# Mutating a nanobody against HypA

The starting design was a 126-residue nanobody directed at the hydrogenase maturation factor HypA from Streptosporangiales. Its residues are numbered sequentially, without an antibody numbering scheme. All structures here were computed, so every effect on binding is a prediction rather than a measurement.

Target: MHELGIAGAVLRAVERRAAGRRVRRARVRAGALLHISGPALNQAFVSVSDGTVADGAHLDVVIEPARLGCRSCGRTTTSDRMLAICPGCGGTHIDLQSGDGLVLESVQFVEAERKVENEPST

Starting design: QVQLQESGGGLVQAGGSLRLSCAASGGVSGIIAMAWFRQAPGKAREFAAGILRISGSTDYEDSVKGRFTISRDNAKNTMYLQMNSLKPEDTAVYYCAANFLFSSGRLGDEEDYDYWGKGTQVTVSS

The two are predicted to dock like this:
Amino acid sequence: MHELGIAGAVLRAVERRAAGRRVRRARVRAGALLHISGPALNQAFVSVSDGTVADGAHLDVVIEPARLGCRSCGRTTTSDRMLAICPGCGGTHIDLQSGDGLVLESVQFVEAERKVENEPST
Amino acid sequence: QVQLQESGGGLVQAGGSLRLSCAASGGVSGIIAMAWFRQAPGKAREFAAGILRISGSTDYEDSVKGRFTISRDNAKNTMYLQMNSLKPEDTAVYYCAANFLFSSGRLGDEEDYDYWGKGTQVTVSS
């Protein structure tokens, strides 16, 4: 099950962006062709984030459909799988325009405790 | 865990060609992208070329565009770098790298690569 390895990569990216701050929420955008289970990735993330700055953080997993472009007719098609044949013209030269990426879209931090003597307030 | 093994490095005269290979093994199903980085003596490691596993979309550092071609064979979990018109400036250790997640969406961001090979030496003599 590849979701555990993916969850580890998500955690590392979240930790880099957090720079020591506690994380409340993170969002990943996942291409449909990766066949990632949102619930499984969430379960794996809970496991790997235990005891880290992301402990208890909510992970939003947004699945994006693939976008496929036909070189023959120029049509763009959305799909949850790779297509060998253009549904519009029957052409066989199909480019994957998107749907195979995994991107950390955003990280939201827990607000720091107010009036901490060593931090400026704004 | 992913393991990456480079091969195909060596000594070649300027103007010559080499083909590098990088075989991936282990938990390869999570790999989204693979890339070649290179480190010349006394310099920081830099991106050379990268490829997305599923789409085959590529990106290249400007200094190698038109001379280097990256490709993949997904059935063998192997990435290739065809290096043509080699120059002495291409002398470096070439590292294969694999990525599971992009922070920026760019293939060339070294921080996004979690798995690295040991490197293969390419030496281009005048």
């Amino acid at each position: 099950m590849h979701e555990l390895g993916i969850a580890g990569a998500v955690l590392r990216a979240v930790e880099r962006r957090a720079a020591g701050r506690r994380v409340r929420r993170a969002r990943v955008r996942a291409g449909a062709l990766l066949h990632i289970s949102g619930p499984a990735l969430n379960q794996a993330f809970v496991s790997v984030s235990d005891g880290t700055v992301a402990d208890g953080a909510h992970l939003d997993v947004v699945i994006e459909p693939a976008r496929l472009g036909c070189r023959s007719c120029g049509r763009t098609t959305t799909s949850d799988r790779m297509l060998a044949i253009c549904p519009g013209c029957g052409g066989t030269h199909i480019d994957l325009q998107s749907g195979d990426g995994l991107v950390l879209e955003s990280v939201q931090f827990v607000e720091a405790e107010r009036k901490v003597e060593n931090e400026p307030s704004t | 865990q992913v393991q990456l093994q480079e091969s195909g490095g060596g000594l070649v005269q300027a103007g010559g060609s080499l083909r590098l290979s990088c075989a991936a093994s282990g938990g390869v199903s999570g790999i989204i992208a693979m890339a070649w980085f290179r480190q010349a003596p006394g310099k920081a490691r830099e991106f050379a070329a990268g490829i997305l596993r599923i789409s085959g979309s590529t990106d290249y550092e400007d200094s190698v565009k038109g001379r280097f071609t990256i490709s993949r064979d997904n059935a063998k979990n192997t990435m290739y770098l065809q290096m043509n018109s080699l120059k002495p400036e291409d002398t470096a250790v070439y590292y294969c790298a694999a990525n599971f997640l992009f922070s920026s969406g760019r293939l060339g961001d070294e921080e996004d690569y979690d798995y690295w090979g040991k490197g293969t030496q390419v030496t281009v003599s005048s």

The nanobody's CDR3 lay across a target helix and the strand beside it. Binder Phe100 packed on the helix, Leu101 bridged helix and strand, and Phe102 hydrogen-bonded to the strand, backbone to backbone. Binder Glu111, Asp112 and Asp114 formed salt bridges with the target's Arg12 and Arg16. In CDR1, Ile32 rested on target Leu34, Gly101 and Leu102, while CDR2's Ile54 and Ser55 met the region around target Asp100.

Each candidate was made from the best design so far, called the reference, and compared with it.

## I54R

Binder Ile54 packed against the target's Leu33 and Asp100. Set against the starting design, I54R was predicted to bind less well and was dropped. No reliable pose emerged. Arginine might have paired with the aspartate, but losing a compact hydrophobic group beside the leucine probably mattered more.

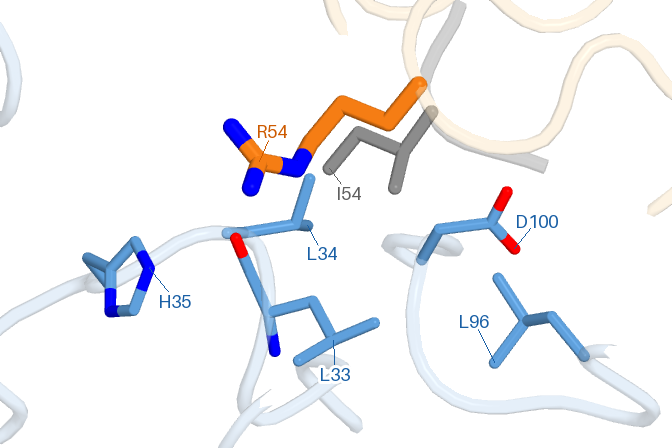
I54R near target Leu33 and Asp100, with the old side chain gray, the new one orange and target residues blue. These views use one predicted model apiece and draw its polar contacts as dashes; some don't hold up in repeat predictions, and the text doesn't count them.

## L101V and S104R

Binder Leu101 touched target Val10, Leu102 and Leu104, while binder Ser104 had no consistent partner. The pair's predicted affinity came out ahead, making this the new reference. Val101 packed on target Ala9, Val10 and Leu102, and Arg104 found no lasting contact. A shorter, branched side chain may fit well between helix and strand, although neither mutation was tested alone.

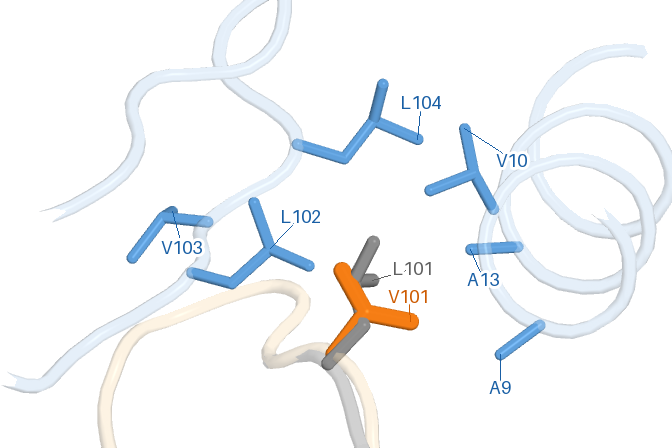
L101V among target Ala9, Val10, Leu102 and Leu104.

## N99L and F100L

Binder Asn99 made no stable contact, and Phe100 lay on target Gly5, Ile6 and Ala9. Per the model, these mutations greatly enhanced recognition, and both were carried forward. Leu100 packed on Ile6 and Ala9, while Leu99 stayed clear of the target. The contacts do not explain so large a gain; position 99 may have acted indirectly, by shaping the loop.

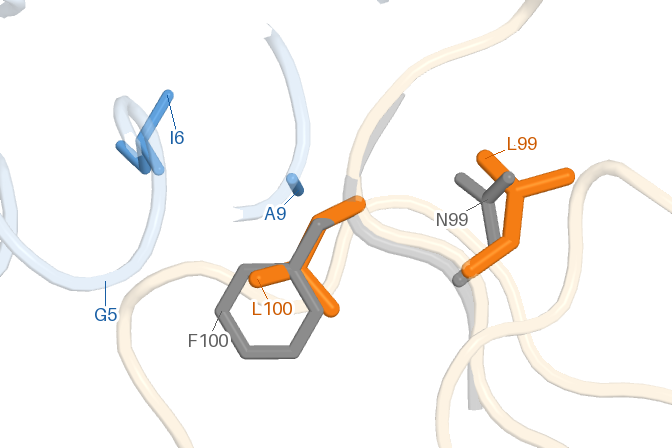
N99L and F100L beside target Gly5, Ile6 and Ala9.

## I54D

This candidate put aspartate in place of binder Ile54, the partner of target Leu33 and Asp100. Its modelled binding was far inferior to that of the reference, and its placement was uncertain. The mutation probably sacrificed hydrophobic packing while bringing a negative charge close to the target's own.

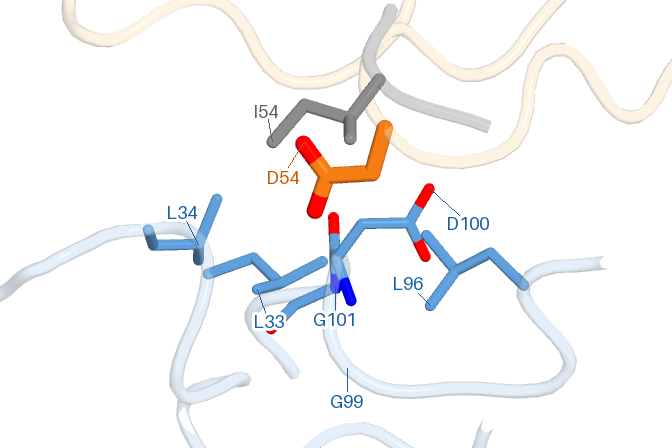
I54D laid onto the earlier design's pose, near target Leu33 and Asp100.

## V101T and F102L

Binder Val101 sat against target Ala9, Val10 and Leu102. Binder Phe102 bonded to the backbone of target Leu102 and Leu104 and packed on Val103. The candidate's computed affinity fell far behind, with no dependable pose. Threonine brings a hydroxyl into an oily site and leucine lacks the flat ring, so either could have been responsible.

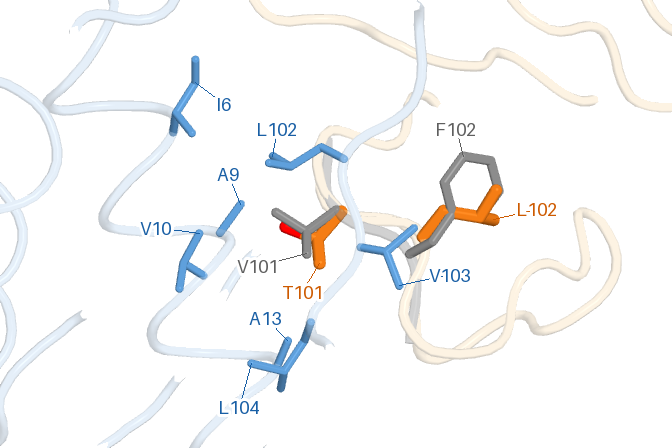
V101T and F102L with target Ala9, Val10, Leu102, Val103 and Leu104.

## G30S and V101I

Binder Gly30 grazed target His2 and Ile6, and Val101 occupied the site formed by target Ala9, Val10 and Leu102. The model suggested that recognition was essentially unchanged, so the reference stayed. Ser30 hydrogen-bonded to His2 and packed on Ile6, Ile101 extended its reach to target Val103 and Leu104, and binder Ser103 gained a hydrogen bond to target Arg17. The site apparently tolerated a slightly larger aliphatic group, but the added contacts brought no net benefit.

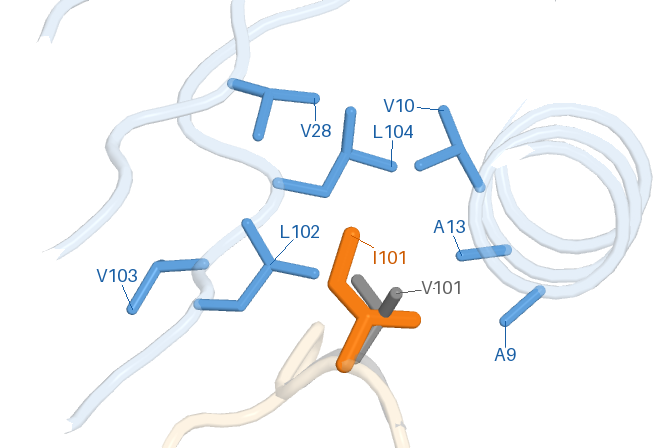
V101I among target Ala9, Val10, Leu102, Val103 and Leu104.

## I54Y and G105V

Binder Ile54 contacted target Leu33 and Asp100, while binder Gly105 just brushed target Val103. Compared with the reference, the candidate was predicted to bind far worse, and it could not be placed with confidence. Tyrosine may have been too bulky, or valine may have strained a loop that relied on glycine's flexibility.

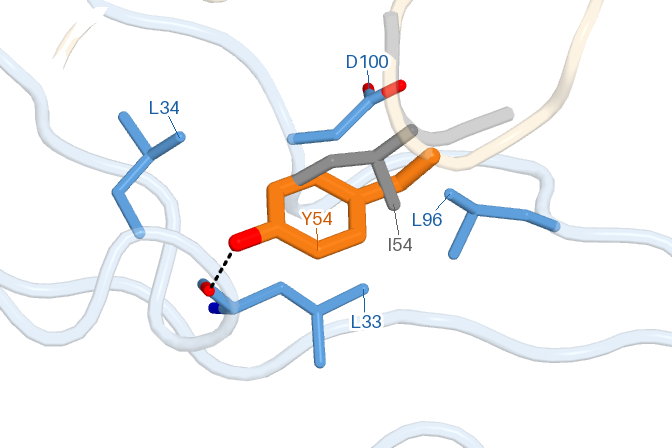
I54Y near target Leu33, Leu34, Leu96 and Asp100.

## V101R

Here arginine replaced binder Val101, in its hydrophobic niche against target Ala9, Val10 and Leu102. Predicted affinity came out far behind, and no convincing pose was found. Burying a long, charged side chain there would probably be costly, especially near the target's Arg12 and Arg16.

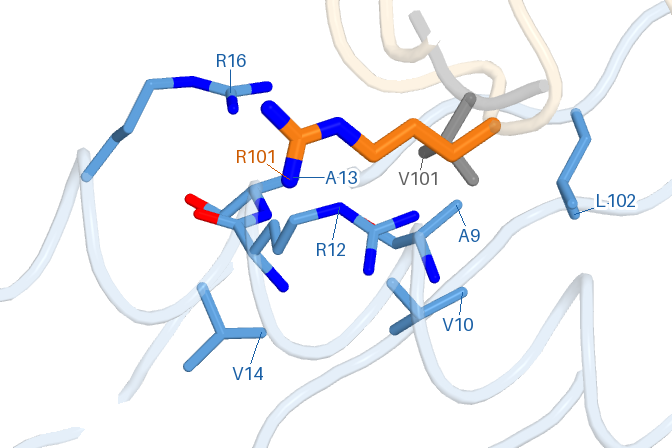
V101R laid onto the earlier design's pose, near target Ala9, Val10, Arg12, Arg16 and Leu102.

## G30Y and L100K

Binder Gly30 lay at the fringe of target His2 and Ile6, and Leu100 packed on Ile6 and Ala9. According to the model, the pair probably impaired recognition. Tyr30 settled against His2 and Ile6, but Lys100 only skimmed target Gly5, Ile6, Ala9 and Leu102. Weaker packing on the nonpolar helix face is a plausible cause, though tyrosine's share is unknown.

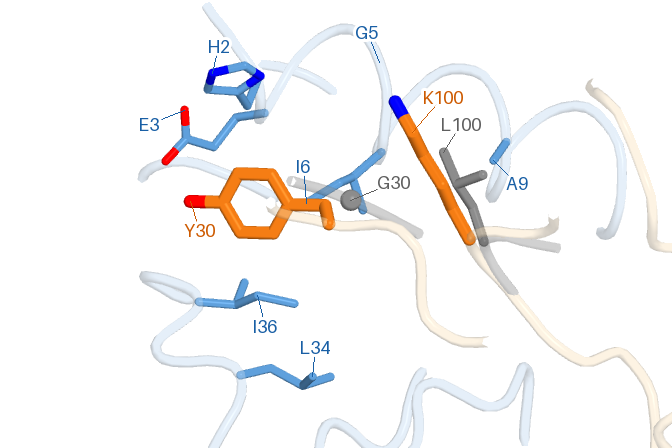
G30Y and L100K near target His2, Gly5, Ile6 and Ala9.

## F102Y

Binder Phe102 paired with the backbone of target Leu102 and Leu104 and leaned on Val103. Set against the reference, F102Y had far inferior predicted binding. Yet tyrosine kept those contacts, while binder Ser29 gained a hydrogen bond to target His2 and binder Ile32 packed on target Gly101. The contacts leave the loss unexplained, though the added hydroxyl may have been poorly accommodated.

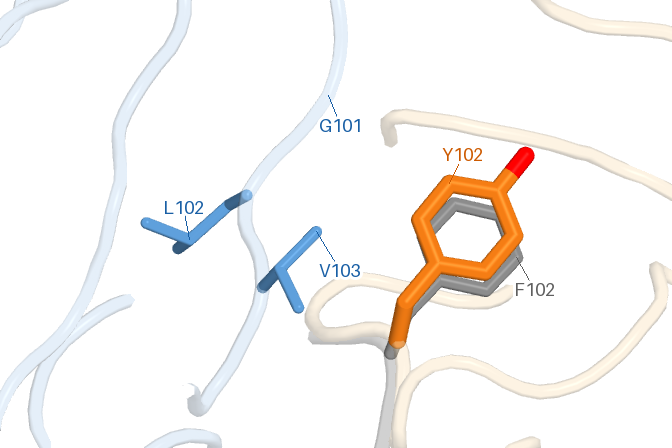
F102Y beside target Gly101, Leu102 and Val103.

## L52N and L100F

Binder Leu52 scarcely reached target Asp100, and binder Leu100 rested on Ile6 and Ala9. Computed affinity came out even, and neither mutation was kept. Asn52 hydrogen-bonded to Asp100, Phe100 packed only on Ala9, and nearby packing shifted, with binder Ser55, for example, leaving target Leu96 for Asp100. Gains and losses may have cancelled, or phenylalanine may simply have been acceptable, which cautions against crediting F100L alone for the earlier gain.

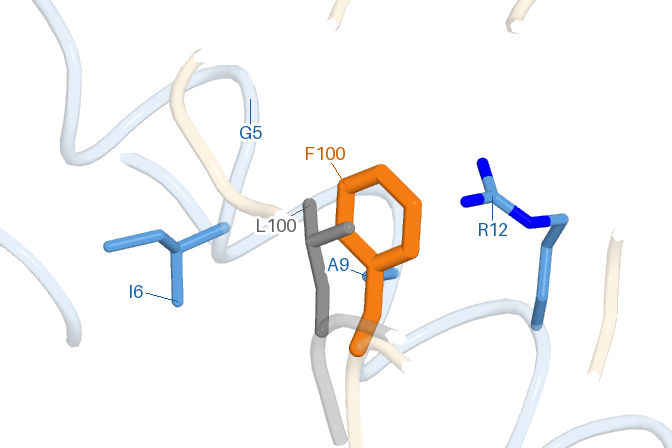
L100F beside target Gly5, Ile6 and Ala9.

## L52R

Arginine now replaced binder Leu52, which had only a glancing contact with target Asp100. Per the model, L52R probably enhanced recognition, and it became the reference. Arg52 formed a salt bridge with Asp100, and binder Ile32 gained packing on target Gly101. Unlike I54R, this mutation supplied a complementary charge without giving up real packing, which likely explains the difference.

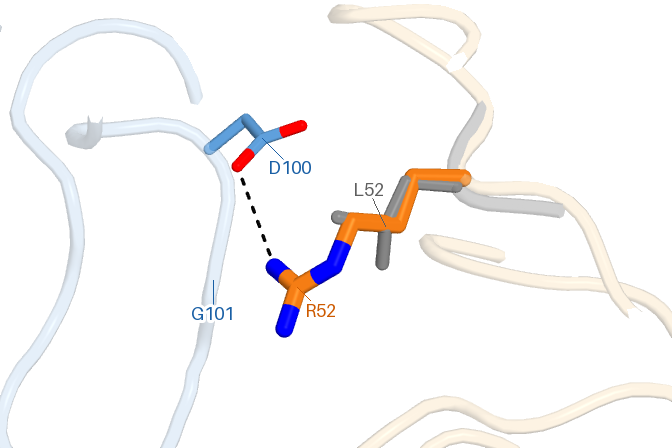
L52R near target Asp100 and Gly101.

## S29Y

Binder Ser29 made only faint contact with target His2. The predicted binding of S29Y was indistinguishable from that of the reference, which was retained. Tyr29 packed on His2 and Ile6, but covering this edge of the site seemed to add little.

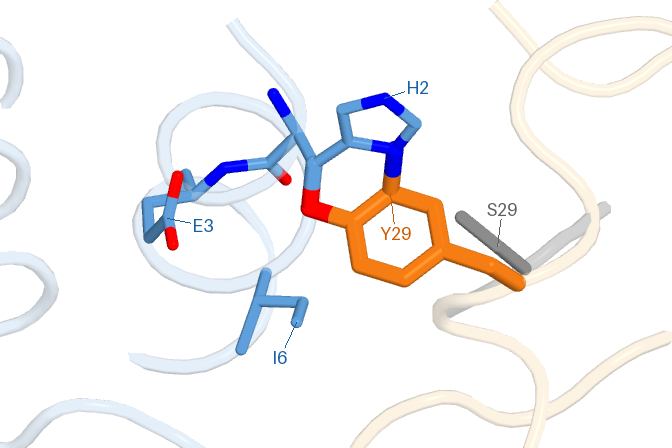
S29Y beside target His2 and Ile6.

## R53K and E111T

Binder Arg53 lightly touched target Leu34. Binder Glu111, by now without its original salt bridge, packed on target Arg16 and held it through a backbone hydrogen bond. Modelled affinity came out level, leaving the reference in place. Lys53 had no steady partner, and Thr111 lost the packing but kept the bond. That bond needs no particular side chain, which may explain the tolerance.

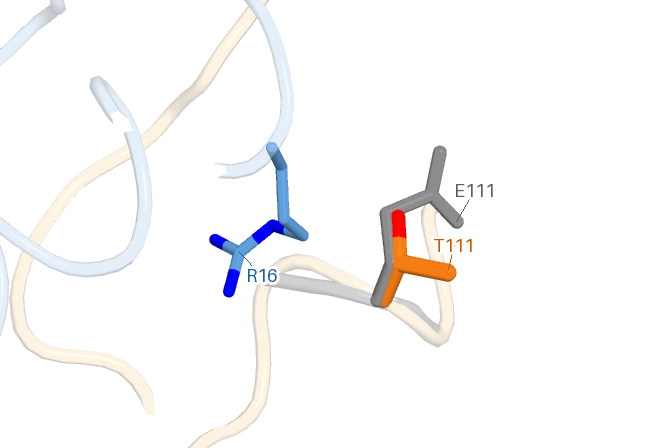
E111T beside target Arg16.

## S103Y and E111Y

Binder Ser103 and Glu111 made backbone hydrogen bonds to target Arg17 and Arg16, respectively, and Glu111 also packed on Arg16. The model indicated that the two tyrosines greatly impaired recognition, and they were dropped. Tyr103 packed on and hydrogen-bonded to Arg17, and Tyr111 kept its backbone bond, but binder Asp112 lost its salt bridge to Arg16. One or both rings may have disturbed the charge pairing.

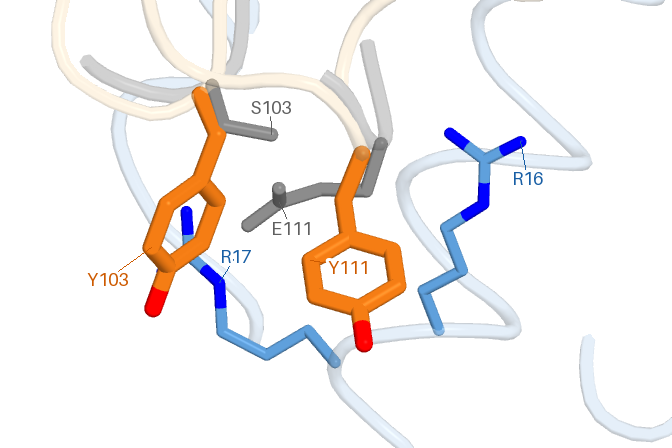
S103Y and E111Y with target Arg16 and Arg17.

## The resulting design

The best design overall was the L52R candidate, which also carried N99L, F100L, L101V and S104R. It was predicted to bind far better than the starting design, with a confidently modelled interface.

Final design: QVQLQESGGGLVQAGGSLRLSCAASGGVSGIIAMAWFRQAPGKAREFAAGIRRISGSTDYEDSVKGRFTISRDNAKNTMYLQMNSLKPEDTAVYYCAALLVFSRGRLGDEEDYDYWGKGTQVTVSS

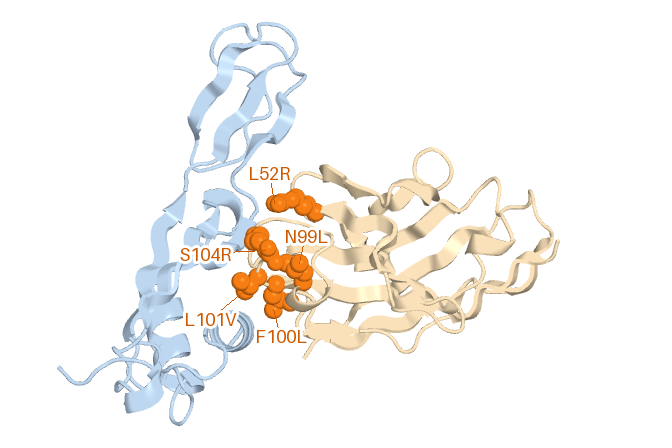
The final complex, with the target pale blue, the binder pale orange and side chains differing from the start as orange spheres.

## What HypA asks of a binder

The predictions favored a nonpolar center: leucine or perhaps phenylalanine at binder position 100 against target Ala9, valine or isoleucine at 101 between helix and strand, and phenylalanine at 102, paired with the strand's backbone. Leu99 and Arg104 arrived with gains, but their own contributions remained unknown.

Around this center, the favored design kept binder Ile32 on target Leu34 and Leu102, and Ile54 on target Leu33. Binder Arg52 and Ser55 engaged target Asp100, while binder Asp112 and Asp114 balanced the target's Arg12 and Arg16.

The predictions argued against charge at binder positions 54 and 101 and against tyrosine at 102. Less certainly, because they came in pairs, they disfavored Lys100, Thr101, Leu102, Tyr54, Val105 and tyrosines at 103 and 111 of the binder. Extra contacts near target His2 brought no evident predicted gain.